The starting design is a 68-residue minibinder that lays two helices against a largely helical surface of a bacterial HTH-type transcriptional regulator.

Target: MTSVNYPLLEEFQAKTVQEFSKTLEMFGLTSGDARLFIILYIHPFPMTLDDMSKASGKSKTSMSTGIRSLLEQGLVERVWVKGKRKDFYQANKNLYLSFLSSFIEKWIQQADEQKDNLERLQAEMAASNYELVEEGSAEEADLLYEKAEEMKVFQACVTEAFTKILALKEDEVN

Starting binder: SEEEKQELLEELQEAYEEALEEMNDKADDVVDAIQNGDSDFEIMEAMKDFEKAVLNAQAVLLIKLAVQ

Structure prediction before any mutation:
Amino acid sequence: MTSVNYPLLEEFQAKTVQEFSKTLEMFGLTSGDARLFIILYIHPFPMTLDDMSKASGKSKTSMSTGIRSLLEQGLVERVWVKGKRKDFYQANKNLYLSFLSSFIEKWIQQADEQKDNLERLQAEMAASNYELVEEGSAEEADLLYEKAEEMKVFQACVTEAFTKILALKEDEVN
Amino acid sequence: SEEEKQELLEELQEAYEEALEEMNDKADDVVDAIQNGDSDFEIMEAMKDFEKAVLNAQAVLLIKLAVQ
């Protein structure tokens, strides 16, 4: 039944794509990438660019661009179909391993970068103590140093919480 | 006044500690969803709630630091 038209099912599928796309956009995907991913995710079989274009109502060129982006993010994979000369694509079955891993790693990276930057700032304040005393601002600088310390502690808490989740991802892969 | 500032800082400290507890609870909810074999989208919803809790805790901390 390759040509059967199910108008009500198609309507529900479109509404599903719209709702599921919102979740992925909240995690930083563009609207176009989120919609294309969800189309692939709910479709029961791998899709060609022509299939994606038909399902989305957008050009094959737009689908080619979107699929390349999703491949780079690890959200889709290219599959080979024996005897077919066209490329097929499908959503990665384990959305947790593909999407959340990248998201978690970005959060940890940002936390670590902030910690490093605050440590350098604190070192500069410590190295400038004599000048800060001479200008009469040493107490304010000490307060700023302590504010930086509190933020570093917070970022360590964030890193710990995300690492707890990431550790489960590695267990699932292995 | 300094007394009013100190009372506000104590309230902000309590709010921050509650926000950290909520953040850790939401992280545990994500762990639970994964271990229970919940659907990918249920896990992603738990991650959304966890991210909101992280951002809320950070906002409370930033307000506290601004008052200091």

The binder's second helix makes most of the contacts, running from the target's Phe20 and Leu95, past Phe27 and Trp107, to Phe154 and Glu150. Its first helix follows the target from Phe154 to Leu168. All structures and outcomes here are computed predictions, not measurements. Each candidate mutates the best binder so far, called the parent.

The first candidate changes glutamine 35 to asparagine, methionine 47 to arginine, lysine 48 to glutamate and leucine 61 to valine. The predicted interaction suffers badly, and no reliable pose emerges. The parent's Met47 lies among the target's Phe27, Leu100, Phe103 and Ile165, so burying a charge there is a plausible cause, though the mutations are not separated.

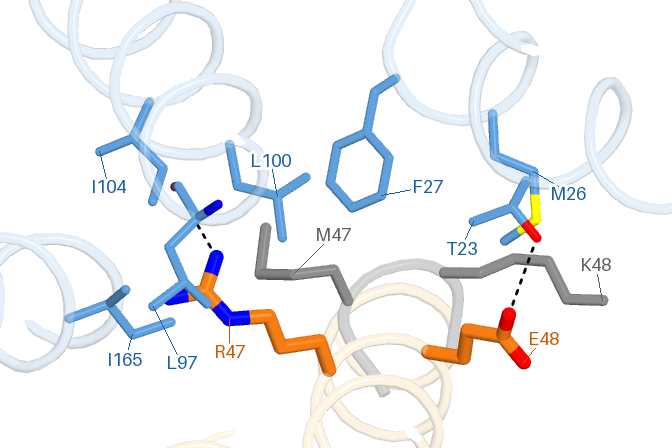
Methionine 47 to arginine and lysine 48 to glutamate, with old side chains gray, new ones orange and target residues, including Met26, Phe27 and Leu100, blue. Here and below, any dashes link polar atoms that lie close in one sampled model; the text follows the consensus of the predictions, so the two can differ.

If isoleucine 34 to methionine, glutamate 51 to aspartate, leucine 61 to tyrosine and glutamine 68 to alanine were made, binding would probably be severely compromised. The complex cannot be placed with confidence. Aspartate may be too short to keep Glu51's hydrogen bond to the target's Trp107, and tyrosine may crowd the target's Met151 and Phe154.

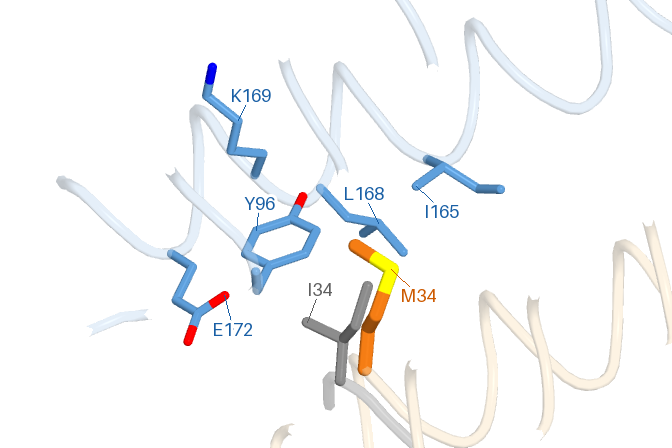
Isoleucine 34 to methionine, near the target's Tyr96 and Leu168.

Phenylalanine 41 to methionine has essentially no predicted effect. The ring's contacts with the target's Phe20, Ile38, Tyr41 and Leu95 give way to one with Thr23, while the binder's Asp40 switches its hydrogen bond from the Leu95 backbone to Tyr41. This end of the interface seems adaptable.

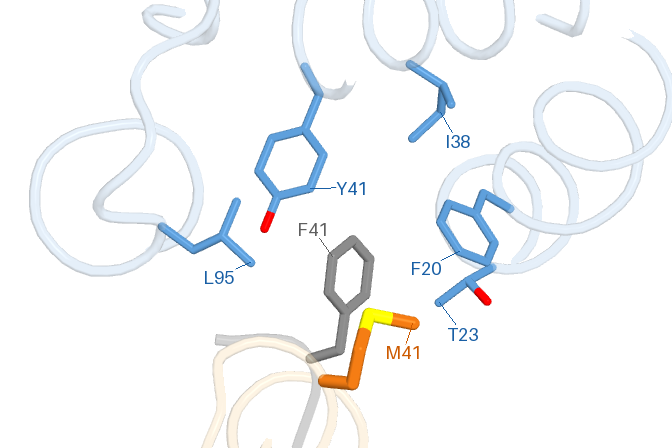
Phenylalanine 41 to methionine, with the target's Phe20, Thr23, Ile38, Tyr41 and Leu95.

Provided glutamate 51 to isoleucine is present, the binder's grip is expected to hold about steady. The hydrogen bond to the target's Trp107 disappears, but isoleucine keeps Phe103 and adds Phe27 and Phe162. Nonpolar packing apparently compensates.

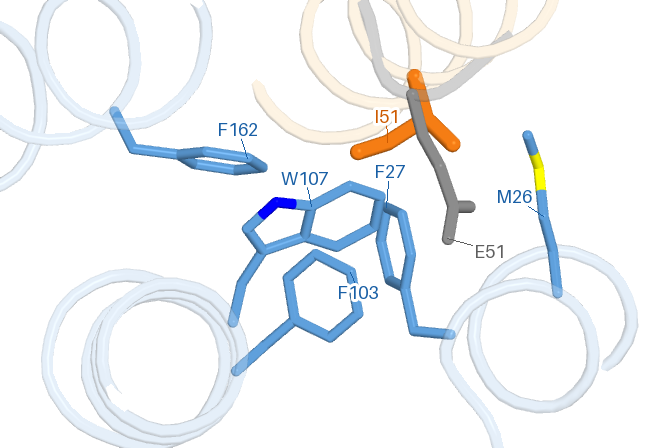
Glutamate 51 to isoleucine, among the target's Phe27, Phe103, Trp107 and Phe162.

When valine 30 to alanine, phenylalanine 50 to tyrosine and leucine 65 to glutamate are introduced, the predicted complex is far weaker, with no dependable pose. Tyrosine would push a hydroxyl toward the target's nonpolar Ala161, Phe162 and Ile165, and glutamate would sit beside the target's like-charged Glu150. Either could be costly.

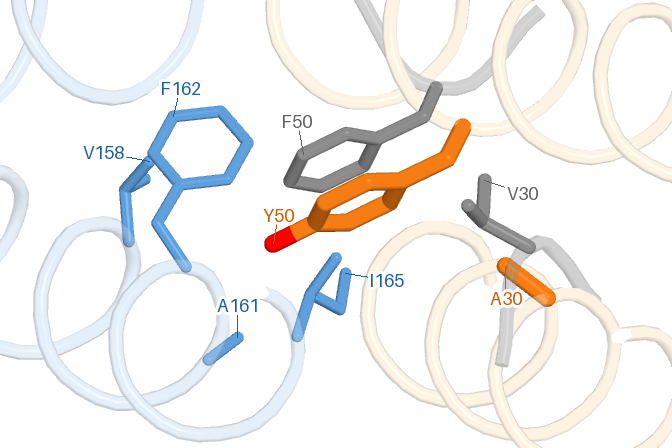
Phenylalanine 50 to tyrosine and valine 30 to alanine, near the target's Ala161, Phe162 and Ile165.

With aspartate 40 to methionine, phenylalanine 41 to methionine and valine 54 to threonine, the modelled hold is about unchanged. Met40 trades a hydrogen bond for packing against the target's Tyr41 and Leu95, and Met41 meets Phe20 and Tyr41. Thr54, shaped like valine, retains the target's Trp107 and Val158.

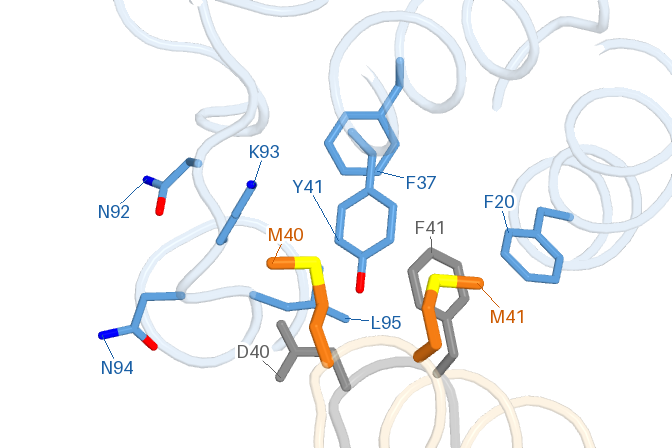
Aspartate 40 and phenylalanine 41, each to methionine, near the target's Phe20, Tyr41 and Leu95.

Under alanine 27 to aspartate, methionine 44 to lysine, glutamate 51 to aspartate and leucine 65 to phenylalanine, the predicted interaction suffers greatly and the pose becomes uncertain. The parent's Met44 nestles among the target's Leu24, Phe27, Phe99 and Leu100, probably a poor home for lysine's charge, although the other mutations may contribute.

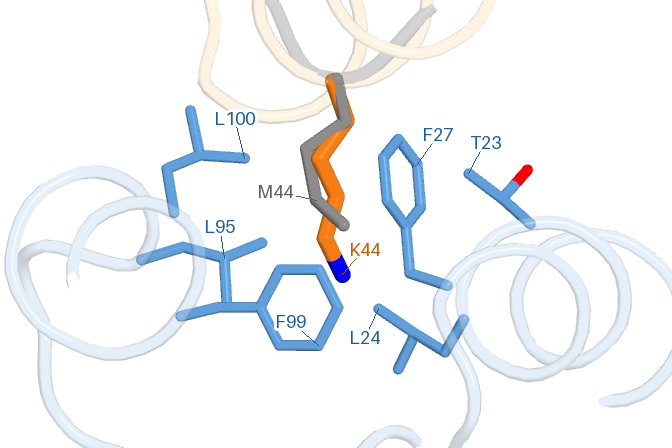
Methionine 44 to lysine, overlaid on the parent's pose, with the target's Leu24, Phe27, Phe99 and Leu100.

If glutamine 58 to lysine were made, binding would probably be improved, and this candidate becomes the parent. Both side chains rest on the target's Phe154, and the binder's Asp40 loses its hydrogen bond to the Leu95 backbone. Lysine can pair favorably with an aromatic ring, but the contacts themselves do not explain the gain.

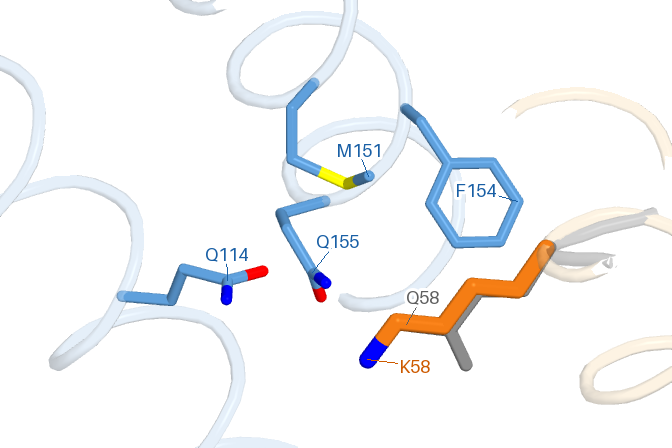
Glutamine 58 to lysine, with the target's Met151, Phe154 and Gln155.

Valine 54 to asparagine is predicted to be strongly unfavorable, leaving no credible pose. Valine fits between the target's Trp107 and Val158. Since threonine was tolerated in combination, the site seems to accept some polarity in a valine-like shape, but not a differently shaped, more polar amide.

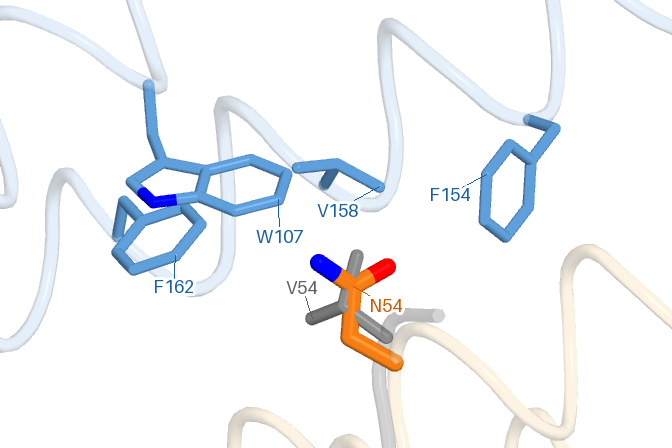
Valine 54 to asparagine, near the target's Trp107, Val158 and Phe162.

Given aspartate 28 to glutamate, methionine 44 to glutamine, glutamate 45 to tyrosine and glutamate 51 to glutamine, the binder's hold is expected to loosen sharply. No trustworthy pose remains. Gln44 would bring polarity into a greasy pocket, and Tyr45 could forfeit glutamate's hydrogen bond to the target's Thr23, but neither is tested alone.

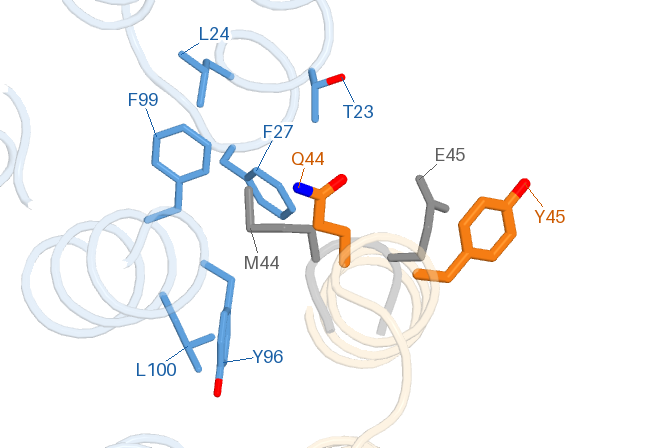
Methionine 44 to glutamine and glutamate 45 to tyrosine, near the target's Thr23, Phe27 and Leu100.

When asparagine 24 to arginine, phenylalanine 41 to tyrosine, alanine 57 to glycine and glutamine 68 to lysine are introduced, the computed complex is much weaker. The binder's new tyrosine has no consistent partner, Gly57 only grazes the target's Phe154, and Glu51 loses its hydrogen bond to Trp107. Glycine may also destabilize the helix. A new salt bridge from Lys68 to the target's Glu150 apparently cannot offset these losses.

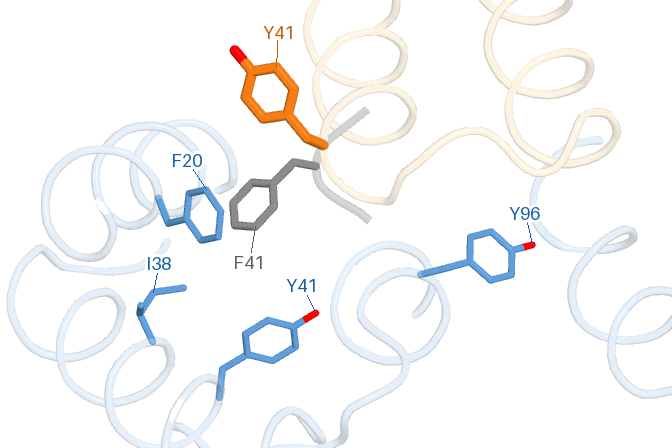
Phenylalanine 41 to tyrosine, with the target's Phe20, Ile38 and Tyr41.

With methionine 44 to leucine, lysine 48 to glutamate and glutamate 51 to leucine, the predicted hold tightens, and all three are carried forward. Leu51 gives up the hydrogen bond but touches four target rings: Phe27, Phe103, Trp107 and Phe162. Leu44 keeps the target's Phe27 and Leu100 despite having fewer partners overall, and Glu48 stays on Met26. Filling the aromatic pocket may help, but isoleucine there was neutral, so the credit remains shared.

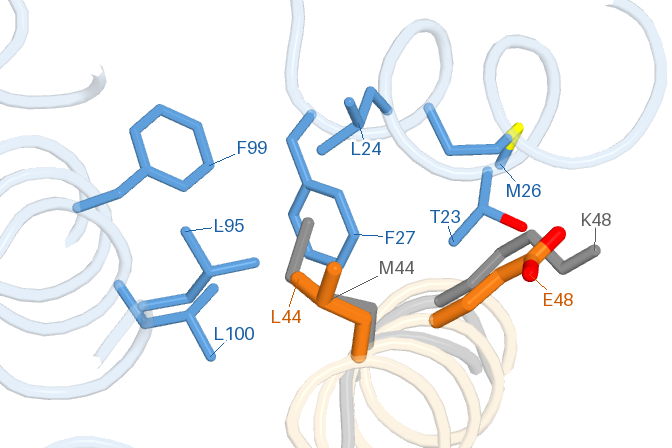
Methionine 44 to leucine and lysine 48 to glutamate, near the target's Met26, Phe27, Leu95 and Leu100.

On adding isoleucine 43 to methionine, glutamate 48 to valine and leucine 51 to tyrosine, the modelled interaction suffers. Met43 gains the target's Tyr96 and Val48 gains Phe27, but Tyr51 loses Phe27 and Phe162. The larger, hydroxyl-bearing ring may fit the pocket less well than leucine.

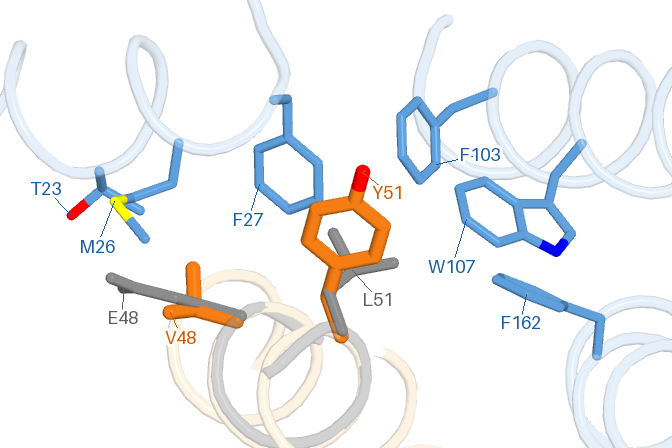
Leucine 51 to tyrosine and glutamate 48 to valine, with the target's Met26, Phe27, Phe103 and Trp107.

If leucine 44 to valine, lysine 58 to leucine and glutamine 68 to methionine were made, binding would probably be heavily compromised. Val44 leaves the target's Phe27 and Leu100 for Tyr96 and Leu97, Leu58 now reaches Thr23, and Met68 loses glutamine's hydrogen bond to Glu150. The binder's first helix also sheds contacts, suggesting that the whole binder shifts.

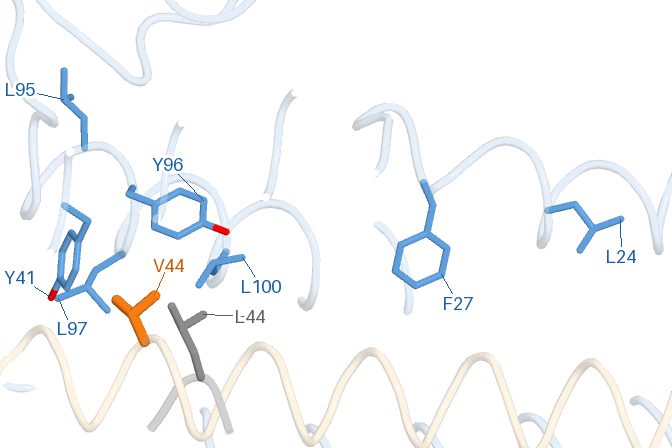
Leucine 44 to valine, with the target's Phe27, Tyr96, Leu97 and Leu100.

Phenylalanine 50 to alanine, leucine 51 to isoleucine and lysine 52 to leucine are together predicted to be very unfavorable. Ala50 loses the target's Ala161 and Ile165, Ile51 loses Phe162, and Leu52 settles against Met26. Isoleucine was tolerated at 51 earlier, so the gap left by the missing ring is the likelier cause.

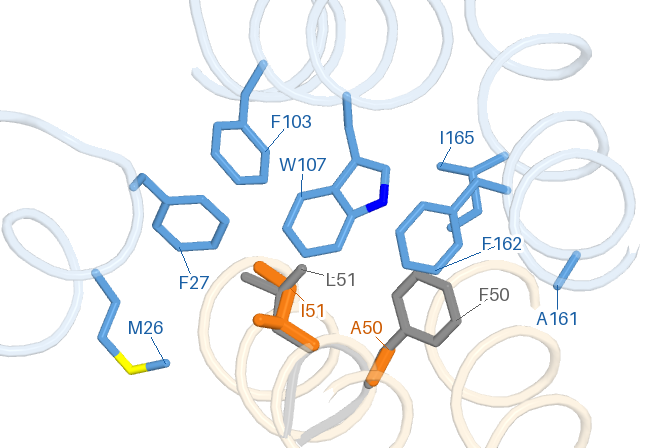
Leucine 51 to isoleucine and phenylalanine 50 to alanine, near the target's Trp107, Ala161, Phe162 and Ile165.

Provided aspartate 28 to glutamate, valine 30 to alanine, phenylalanine 41 to methionine and glutamate 48 to lysine are present, the hold is expected to tighten, and all four are kept. Glu28 preserves the salt bridge to the target's Lys164, Ala30 and Lys48 still touch Ile165 and Met26 respectively, and Met41 keeps only Tyr41. The binder's Leu44 gains the target's Leu24, while Met47 exchanges Phe103 and Phe162 for Leu100 and Ile165. The core may seat better, but no single mutation clearly explains this.

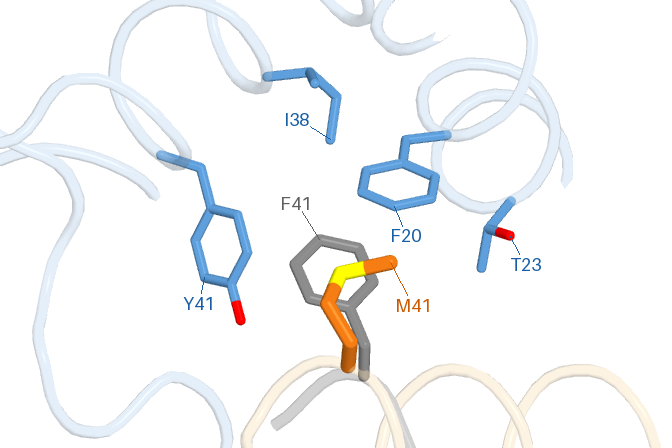
Phenylalanine 41 to methionine, with the target's Phe20, Thr23, Ile38 and Tyr41.

This candidate is the best overall, with a confidently modelled interface and far better predicted binding than the start. It carries Glu28, Ala30, Met41, Leu44, Leu51 and Lys58, with Lys48 restored.

Final binder: SEEEKQELLEELQEAYEEALEEMNDKAEDAVDAIQNGDSDMEILEAMKDFLKAVLNAKAVLLIKLAVQ

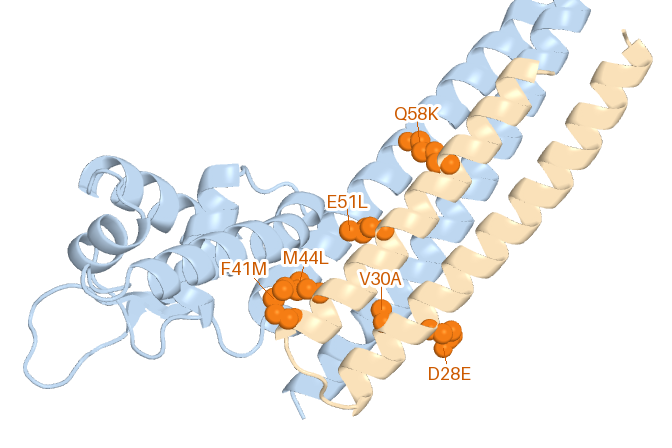
The final complex, with the target pale blue, the binder pale orange and side chains differing from the start as orange spheres.

For this target, the predictions favor a nonpolar core on the binder's second helix: leucine or methionine at 44 and methionine at 47 against the target's Phe27 and Leu100, phenylalanine at 50 against Phe162 and Ile165, leucine at 51 in the aromatic pocket, and a valine-shaped residue at 54 beside Trp107. They also favor lysine at 58, alongside Ala57 and Leu61, over the target's Phe154. At the edges, the best model retains an acid at 28 for the target's Lys164 and Lys64 for its Glu150, while binder positions 40 and 41 accept methionine.

The predictions argue most directly against asparagine at 54. They also discourage charged or polar residues at 44, arginine at 47, alanine or tyrosine at 50, aspartate or tyrosine at 51 and glycine at 57, though these appear only alongside other mutations.